Substitutions in an antibody Fv modelled against galactoside O-acetyltransferase

The binder covers a patch of short strands and connecting loops on a galactoside O-acetyltransferase from Bacillota. This surface mixes nonpolar side chains and glycines with several aspartates and a lysine. All structures and binding outcomes here are computed, and none comes from an assay.

Target sequence: MHKIQRLVGKLILTIQYKFEEMAGVYNSSIVNNLAGNAFISGKVKLQYPEHIMIGSNSYVNGGQLIASPNAYIKIGKNCLISYNVHLRTDMHFYKDRKVLIREQGNKEADIIIGDDVWIGYGAQILGGVTLGDGCVIGAGAVVTKDVMPYEVVVGGGQ

Starting Fv: VH: EVQLVESGGGLVQPGGSLRLSCAASGFTLSNTLMHWVRQAPGKGLEWVASIHAPSGYTSYADSVKGRFTISADTSKNTAYLQMNSLRAEDTAVYYCARASPDYGDLRSFAYLDYWGQGTLVTVSS VL: DIQMTQSPSSLSASVGDRVTITCRASQSDFLLTAAWYQQKPGKAPKLLIYSDDKLQSGVPSRFSGSRSGTDFTLTISSLQPEDFATYYCQQSRLIRPWTFGQGTKVELK

The predicted pose of the binder on its target:
């Protein structure tokens, strides 16, 4: 009984892995995959993929790439983007205390990522942020400001 | 009013050194990228070097790497270009220019919205 | 590094003419943007256009910029006497590397 359960479990995981690979091929095909050789994992949720651009040899392991109707996510070449990352170009306005937040409208701004950028596990990149070439975004960082080339941002924001 | 005033140009022999200064007023130098751009007599524009003082980021054209050093003194709101091992081809008007300081946005750093009037450097025997 | 090849090197035009100047980048790059500068003799360059097609404050609306792939274009819709000058394109890719075109001298015919 345990032998059979282990064999069935292995088969289930193998099938799930194959489905994830095929979903990754799909995800990589519906964005602007400029050199055709970047890979976006099937674990990644995409929104407005026509506004997502990714350069040669870049890889996104997991998380969310959330573009919007008037803003783009642009990812350069040779980037390593880890798991559970969140890139979002839009947010609600919230400062008018006389109006419900959902009724205040949305702010949209591009996210621009240069070449050879490493974005760590669970990092969040807000709309309007530009990441300079070769910068490193530490795991769990919340990036609200531009990051200079080769700068290292540690967790807890910049 | 934004102003950039270059100084320190002059005549120097090959192999010599000069230090250029760019005094900024009307804005805080640390809010943006500062640049040196040169123009040889009768020729076009050539970017030389850039600095972002708060982060320590610097960048140099290949033609000057190892010979020129860009620096800044934020307390004096002034950028500098130390030029060593000067060659005849370094003869030019040297302009100081700033990138747009709008919110430290790297995209606004892509263009030069104010320029000084330049200082002439002549490298001649 | 990305080179900018600017053409023509010079042109002759009359007041009222439409003038077009082109720069071509040596490589395709979606992070590349262009700026355009005007320079008169004995003066520092002046920014006209940034981010490919955006007009700098205080610049007349007869100046416009556009981009198609690796080709960047400056257009003067109706040339004025004060527009006789040398024009430079300049590329930037997230502040690195900086390259100017060779320049285009616009002269009175």
């Amino acid at each position: 009984m345990h032998k059979i359960q282990r064999l069935v479990g292995k088969l289930i995981l193998t099938i799930q892995y194959k489905f994830e690979e095929m979903a990754g091929v799909y995800n990589s095909s519906i964005v602007n995959n400029l050199a055709g050789n970047a890979f976006i994992s099937g674990k990644v949720k995409l929104q407005y993929p026509e506004h997502i651009m990714i350069g040669s040899n870049s890889y996104v392991n997991g998380g969310q790439l959330i573009a919007s109707p008037n803003a783009y996510i642009k990812i350069g070449k040779n980037c390593l983007i880890s798991y559970n990352v969140h890139l979002r170009t839009d947010m609600h306005f919230y400062k008018d205390r006389k109006v419900l937040i959902r009724e205040q409208g949305n702010k949209e701004a591009d996210i621009i990522i240069g070449d050879d950028v490493w974005i760590g596990y669970g990092a969040q990149i807000l709309g309007g942020v530009t990441l300079g070439d070769g910068c490193v975004i530490g795991a769990g960082a919340v990036v609200t400001k531009d990051v200079m080339p080769y700068e290292v941002v540690v967790g807890g924001g910049q | 009013e934004v102003q950039l005033v270059e100084s320190g140009g002059g005549l120097v022999q090959p192999g010599g050194s000069l230090r250029l200064s760019c005094a900024a007023s009307g804005f805080t130098l640390s809010n943006t990228l500062m640049h040196w751009v040169r123009q040889a007599p009768g020729k076009g524009l050539e970017w030389v070097a850039s600095i972002h003082a708060p982060s320590g980021y610097t960048s140099y054209a290949d033609s000057v790497k190892g010979r020129f050093t860009i620096s800044a003194d934020t307390s004096k709101n002034t950028a500098y270009l130390q030029m060593n091992s000067l060659r005849a081809e370094d003869t030019a008007v040297y302009y100081c220019a700033r990138a747009s300081p709008d919110y430290g946005d790297l995209r606004s750093f892509a263009y030069l919205d104010y320029w000084g009037q330049g200082t002439l450097v002549t490298v001649s025997s | 590094d990305i080179q900018m090849t600017q053409s023509p090197s010079s042109l002759s035009a009359s007041v009222g003419d439409r003038v077009t100047i082109t720069c071509r980048a040596s490589q395709s790059d979606f992070l590349l943007t262009a700026a355009w500068y005007q320079q008169k003799p004995g003066k520092a360059p002046k920014l006209l256009i940034y981010s490919d097609d955006k007009l700098q404050s205080g610049v007349p609306s007869r100046f416009s910029g556009s981009r198609s792939g690796t080709d960047f274009t400056l257009t003067i819709s109706s040339l004025q006497p004060e527009d006789f000058a040398t024009y430079y394109c300049q590329q930037s890719r997230l502040i690195r590397p900086w390259t100017f075109g060779q320049g285009t001298k616009v002269e009175l015919k």

Numbering is sequential along each chain and follows no antibody scheme. Each mutant is built on, and compared with, the current lead, which is at first the starting Fv.

The first mutant combines heavy-chain G104A with light-chain L94P. Gly104 only grazes target Asp146, while Leu94 rests against target Ile112. The change seems to hurt predicted binding badly, and no reliable bound structure emerges. Both substitutions restrict the backbone of a CDR3 loop, which may distort it, but their effects cannot be separated.

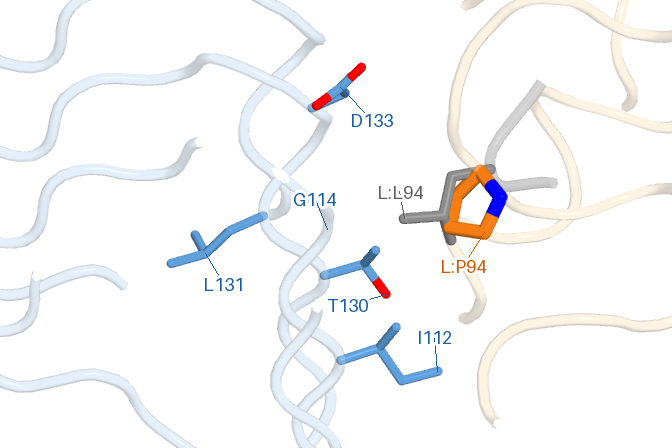
Light-chain L94P near target Ile112, Thr130 and Asp133, with the old side chain gray, the new one orange and target residues blue. Throughout, dashed lines are the polar contacts of just the one model drawn; a bond that most other predictions lack is treated as absent in the text.

Light-chain L31K and R93K replace a leucine that touches target Lys74 and an arginine that forms salt bridges with target Asp115 and Asp133. The result is a far worse predicted binder, with no dependable placement on the target. Lys31 would bring a positive charge beside Lys74, and Lys93 lacks the broad guanidinium group suited to bridging carboxylates. Either could be responsible.

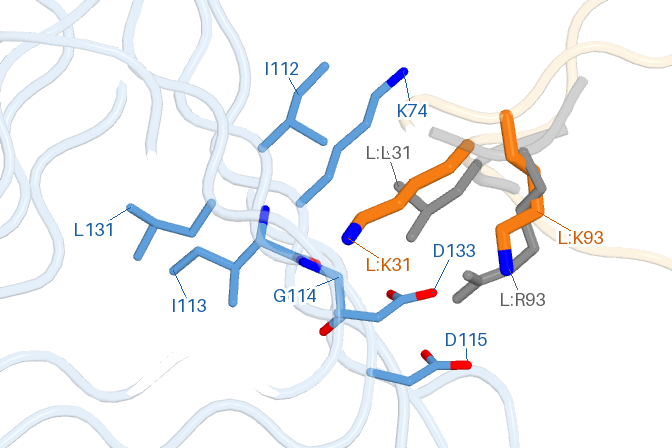
Light-chain L31K and R93K, laid onto the earlier pose, near target Lys74, Asp115 and Asp133.

Light-chain F30I is paired with light-chain R96F. Phe30 lies against target Leu34, Lys74 and Ile75, and Arg96 forms a salt bridge with target Asp133. Here the pair sharply lowers predicted binding and leaves the pose uncertain. Loss of the flat ring, loss of the charge pair, or both may explain this.

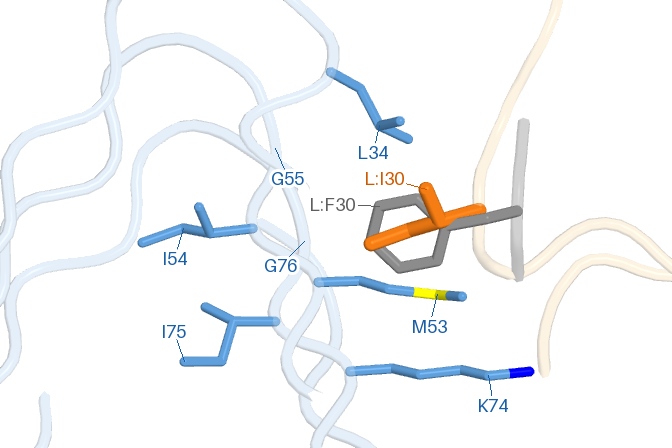
Light-chain F30I near target Leu34, Met53, Lys74 and Ile75.

Light-chain R96F, which removes the bridge to Asp133, is next combined with heavy-chain L106F. Leu106 touches target Thr130, Asp146 and Met148, and its backbone hydrogen-bonds to Asp146. The predicted outcome is a large loss of affinity, again without a trustworthy pose. Suspicion falls on the shared R96F, although the bulkier Phe106 could also crowd the interface.

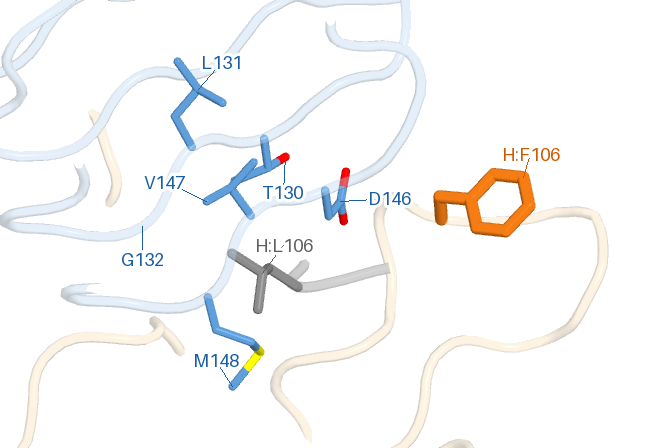
Heavy-chain L106F, laid onto the earlier pose, near target Thr130, Asp146 and Met148.

Heavy-chain S55D alters a CDR-H2 serine that sits against target Met148. This substitution seems to hurt predicted binding, and the complex cannot be modelled with confidence. A carboxylate is costly to shield from water, so it probably fits poorly beside a nonpolar methionine.

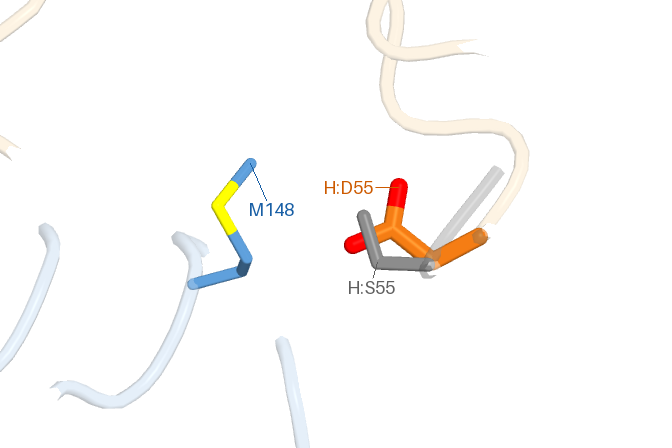
Heavy-chain S55D near target Met148.

Heavy-chain F109Y and light-chain I95F change a phenylalanine that just brushes target Met148 and an isoleucine that touches target Pro149. The mutant is a better predicted binder and becomes the current lead. Tyr109 contacts and hydrogen-bonds to target Asp146, while Phe95 spreads across target Thr130, Gly132, Asp146, Met148 and Pro149. Light-chain Phe30 also reaches target Gly76. Heavy-chain Leu106 loses its backbone bond to Asp146, but heavy-chain Asp105 no longer lies near that like charge. Wider packing, the new hydrogen bond and reduced repulsion could all contribute, so neither substitution takes sole credit.

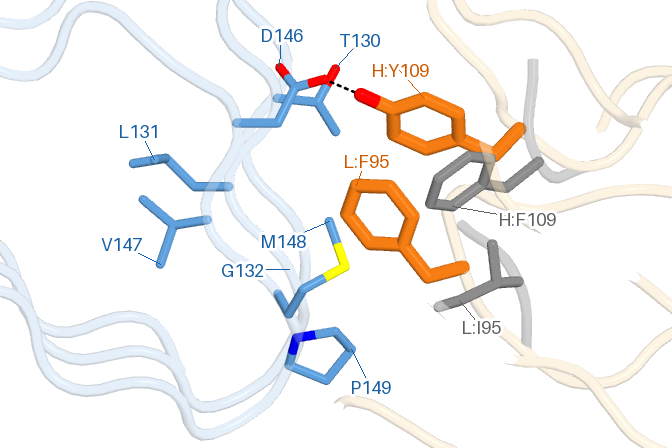
Light-chain I95F and heavy-chain F109Y near target Thr130, Gly132, Asp146, Met148 and Pro149.

Heavy-chain Y57R removes a ring lying on target Met148 and Pro149, and the accompanying light-chain F95Y adds a hydroxyl to the ring spanning Thr130 to Pro149 across that patch. Here the substitutions lower predicted binding. The pose shifts, with Arg57 touching target Tyr150 instead, and Tyr95 hydrogen-bonding to target Asp133 while keeping only Pro149 of its former partners. Heavy-chain Tyr109 leaves Asp146 and light-chain Phe30 leaves Gly76. Heavy-chain Leu106 regains Met148 and its backbone bond, but the repulsion involving heavy-chain Asp105 returns. The new polar contacts apparently fail to repay the lost aromatic packing.

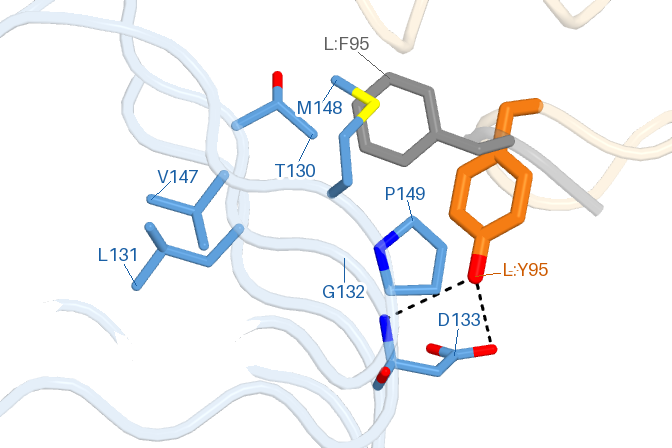
Light-chain F95Y near target Gly132, Asp133, Met148 and Pro149.

Light-chain F30Y modifies the ring that now touches target Leu34, Met53, Lys74 and Gly76. The predicted outcome is a large loss of affinity. Tyr30 keeps Leu34, Met53 and Lys74 and hydrogen-bonds to the backbone of target Ile75 and Gly76, so the contacts alone do not explain the drop. The site may be too tight for the hydroxyl, or burying it may cost more than the bonds return.

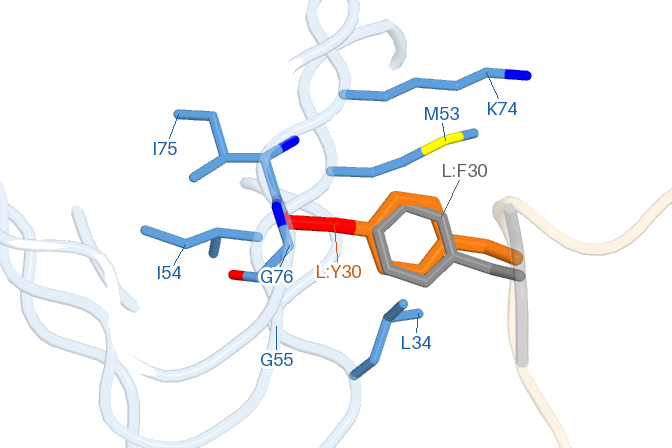
Light-chain F30Y near target Leu34, Met53, Lys74, Ile75 and Gly76.

Light-chain L32V and W98L shrink two residues that have no stable contact with the target. The change seems to help predicted binding, and this mutant becomes the current lead. Neither new side chain engages the target, but light-chain Phe30 gives up Gly76 and gains target Ile54, Gly55 and Ile75. The effect is probably indirect, with one or both smaller residues letting the loops settle differently.

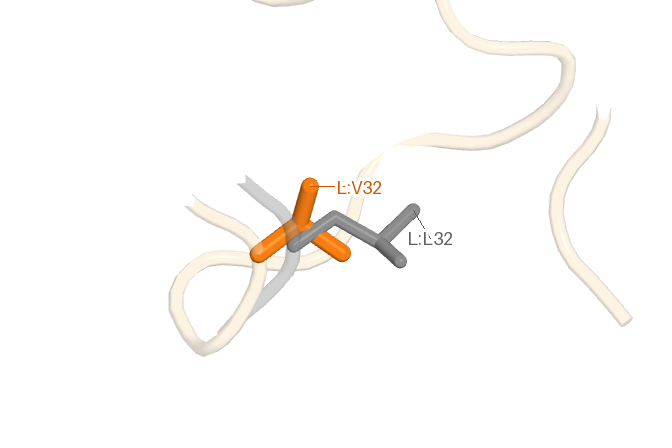
Light-chain L32V, with no target residue close enough to be drawn.

Heavy-chain L106S replaces a leucine that, in the current lead, no longer holds any steady target contact. The mutant is a better predicted binder and takes over as the current lead. Ser106 sits against target Asp110 and Gly128. A small polar side chain plausibly lets CDR-H3 approach this acidic stretch of surface more closely than a bulky nonpolar one can.

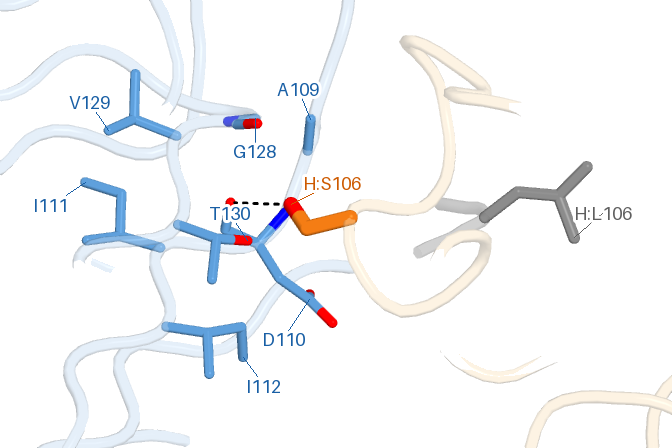
Heavy-chain L106S, with the old binder laid onto the new pose, near target Asp110, Gly128 and Thr130.

Light-chain F30M exchanges the ring now nestled among target Leu34, Met53, Ile54, Gly55, Lys74 and Ile75. Here the substitution lowers predicted binding. Met30 retains most of these partners but misses Ile54 and Gly55, and light-chain Leu94 loses target Thr130. A flexible chain, though nonpolar, seems to fill the site less completely than a flat ring.

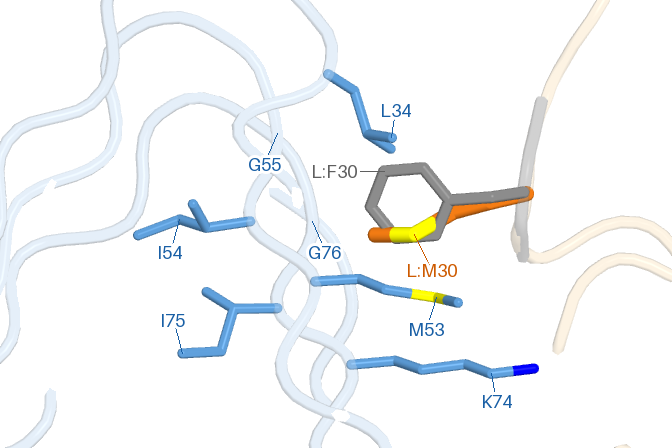
Light-chain F30M near target Leu34, Met53, Ile54, Gly55, Lys74 and Ile75.

Heavy-chain S30D changes a CDR-H1 serine with no lasting target contact. The predicted outcome is essentially no change in affinity, and the current lead is kept. Asp30 also stays clear of the target, which probably explains why its charge is tolerated.

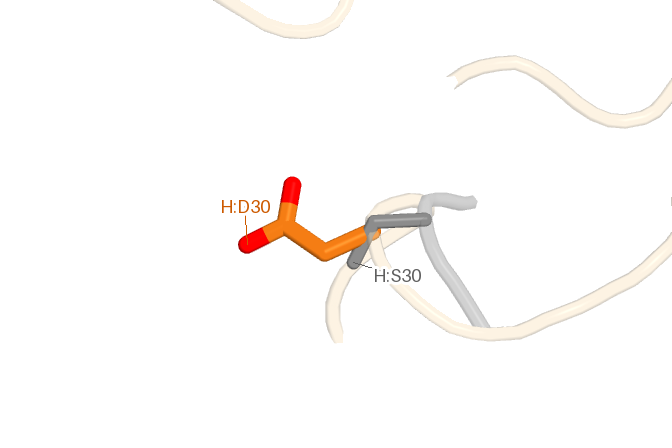
Heavy-chain S30D, with no target residue close enough to be drawn.

Light-chain F30A cuts the ring at the Leu34, Met53 and Lys74 site back to a methyl group. This change seems to hurt predicted binding severely. Ala30 only skims those target residues, and light-chain Arg93 loses its salt bridge to target Asp133. Emptying the site appears to loosen neighbouring parts of the interface too.

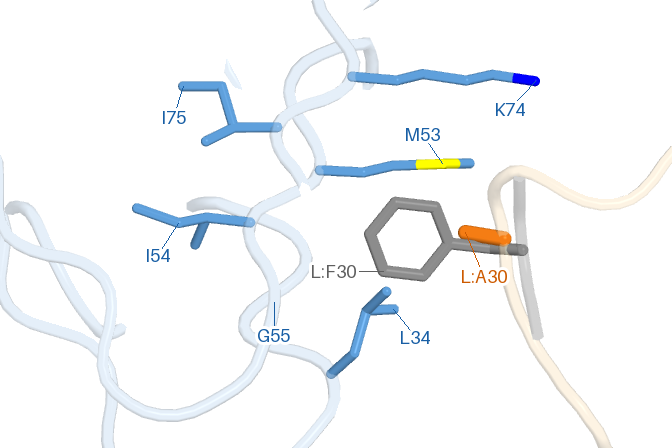
Light-chain F30A near target Leu34, Met53, Lys74 and Ile75.

Heavy-chain L33F enlarges a CDR-H1 residue that makes no consistent target contact. Predicted binding is about the same, so the substitution is not carried forward. Phe33 does reach target Met148, but other binder residues already cover that methionine, and further contact may add little.

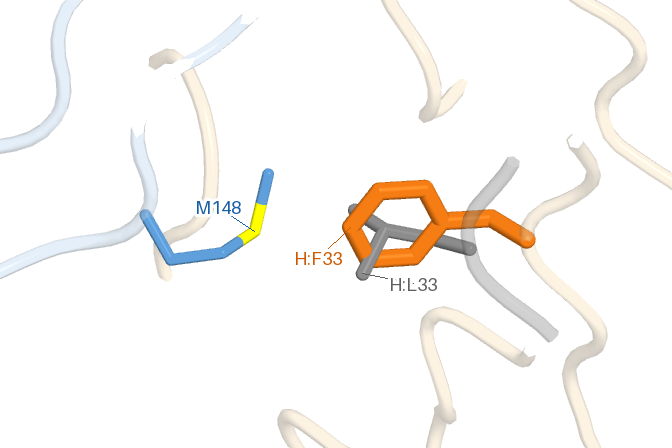
Heavy-chain L33F near target Met148.

The best design carries heavy-chain L106S and F109Y with light-chain L32V, I95F and W98L. Its interface is modelled with confidence, and it is predicted to bind far better than the starting Fv.

Final Fv: VH: EVQLVESGGGLVQPGGSLRLSCAASGFTLSNTLMHWVRQAPGKGLEWVASIHAPSGYTSYADSVKGRFTISADTSKNTAYLQMNSLRAEDTAVYYCARASPDYGDSRSYAYLDYWGQGTLVTVSS VL: DIQMTQSPSSLSASVGDRVTITCRASQSDFLVTAAWYQQKPGKAPKLLIYSDDKLQSGVPSRFSGSRSGTDFTLTISSLQPEDFATYYCQQSRLFRPLTFGQGTKVELK

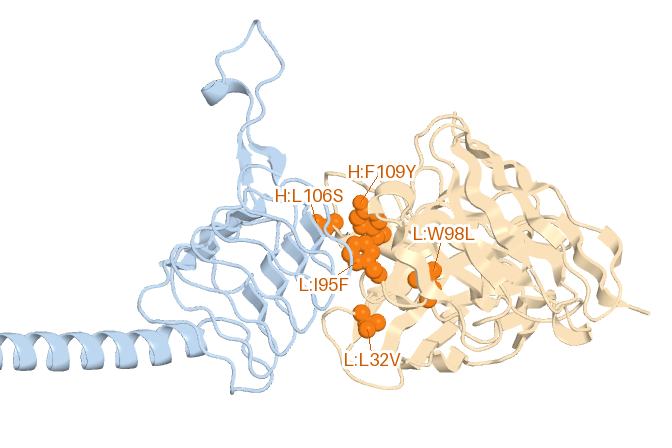
The final complex, with the target pale blue, the binder pale orange and side chains that differ from the start shown as orange spheres.

The predictions favor two nonpolar anchors with a charged region between them. At the site formed by target Leu34, Met53 to Gly55, Lys74 and Ile75, they favor phenylalanine at light-chain position 30 over methionine and especially over tyrosine or alanine. Around target Met148 and Pro149, they favor the rings of light-chain Phe95 and heavy-chain His52 and Tyr57. Light-chain Arg93 and Arg96 pair with target Asp115 and Asp133, while light-chain Leu31 covers Lys74 and Leu94 covers Ile112 and Thr130. The support for these residues comes from contacts and paired substitutions, so their individual weight is less certain.

Near target Asp110 and Gly128, the predictions favor a small polar residue at heavy-chain position 106. Heavy-chain Tyr109 is retained, although its bond to Asp146 is not among the final contacts, and heavy-chain Arg107 ends up near the like charge of target Lys74, an untested possible weakness. The models argue against placing an acid beside Met148, giving up the light-chain arginines, or trading close aromatic packing for extra hydrogen bonds.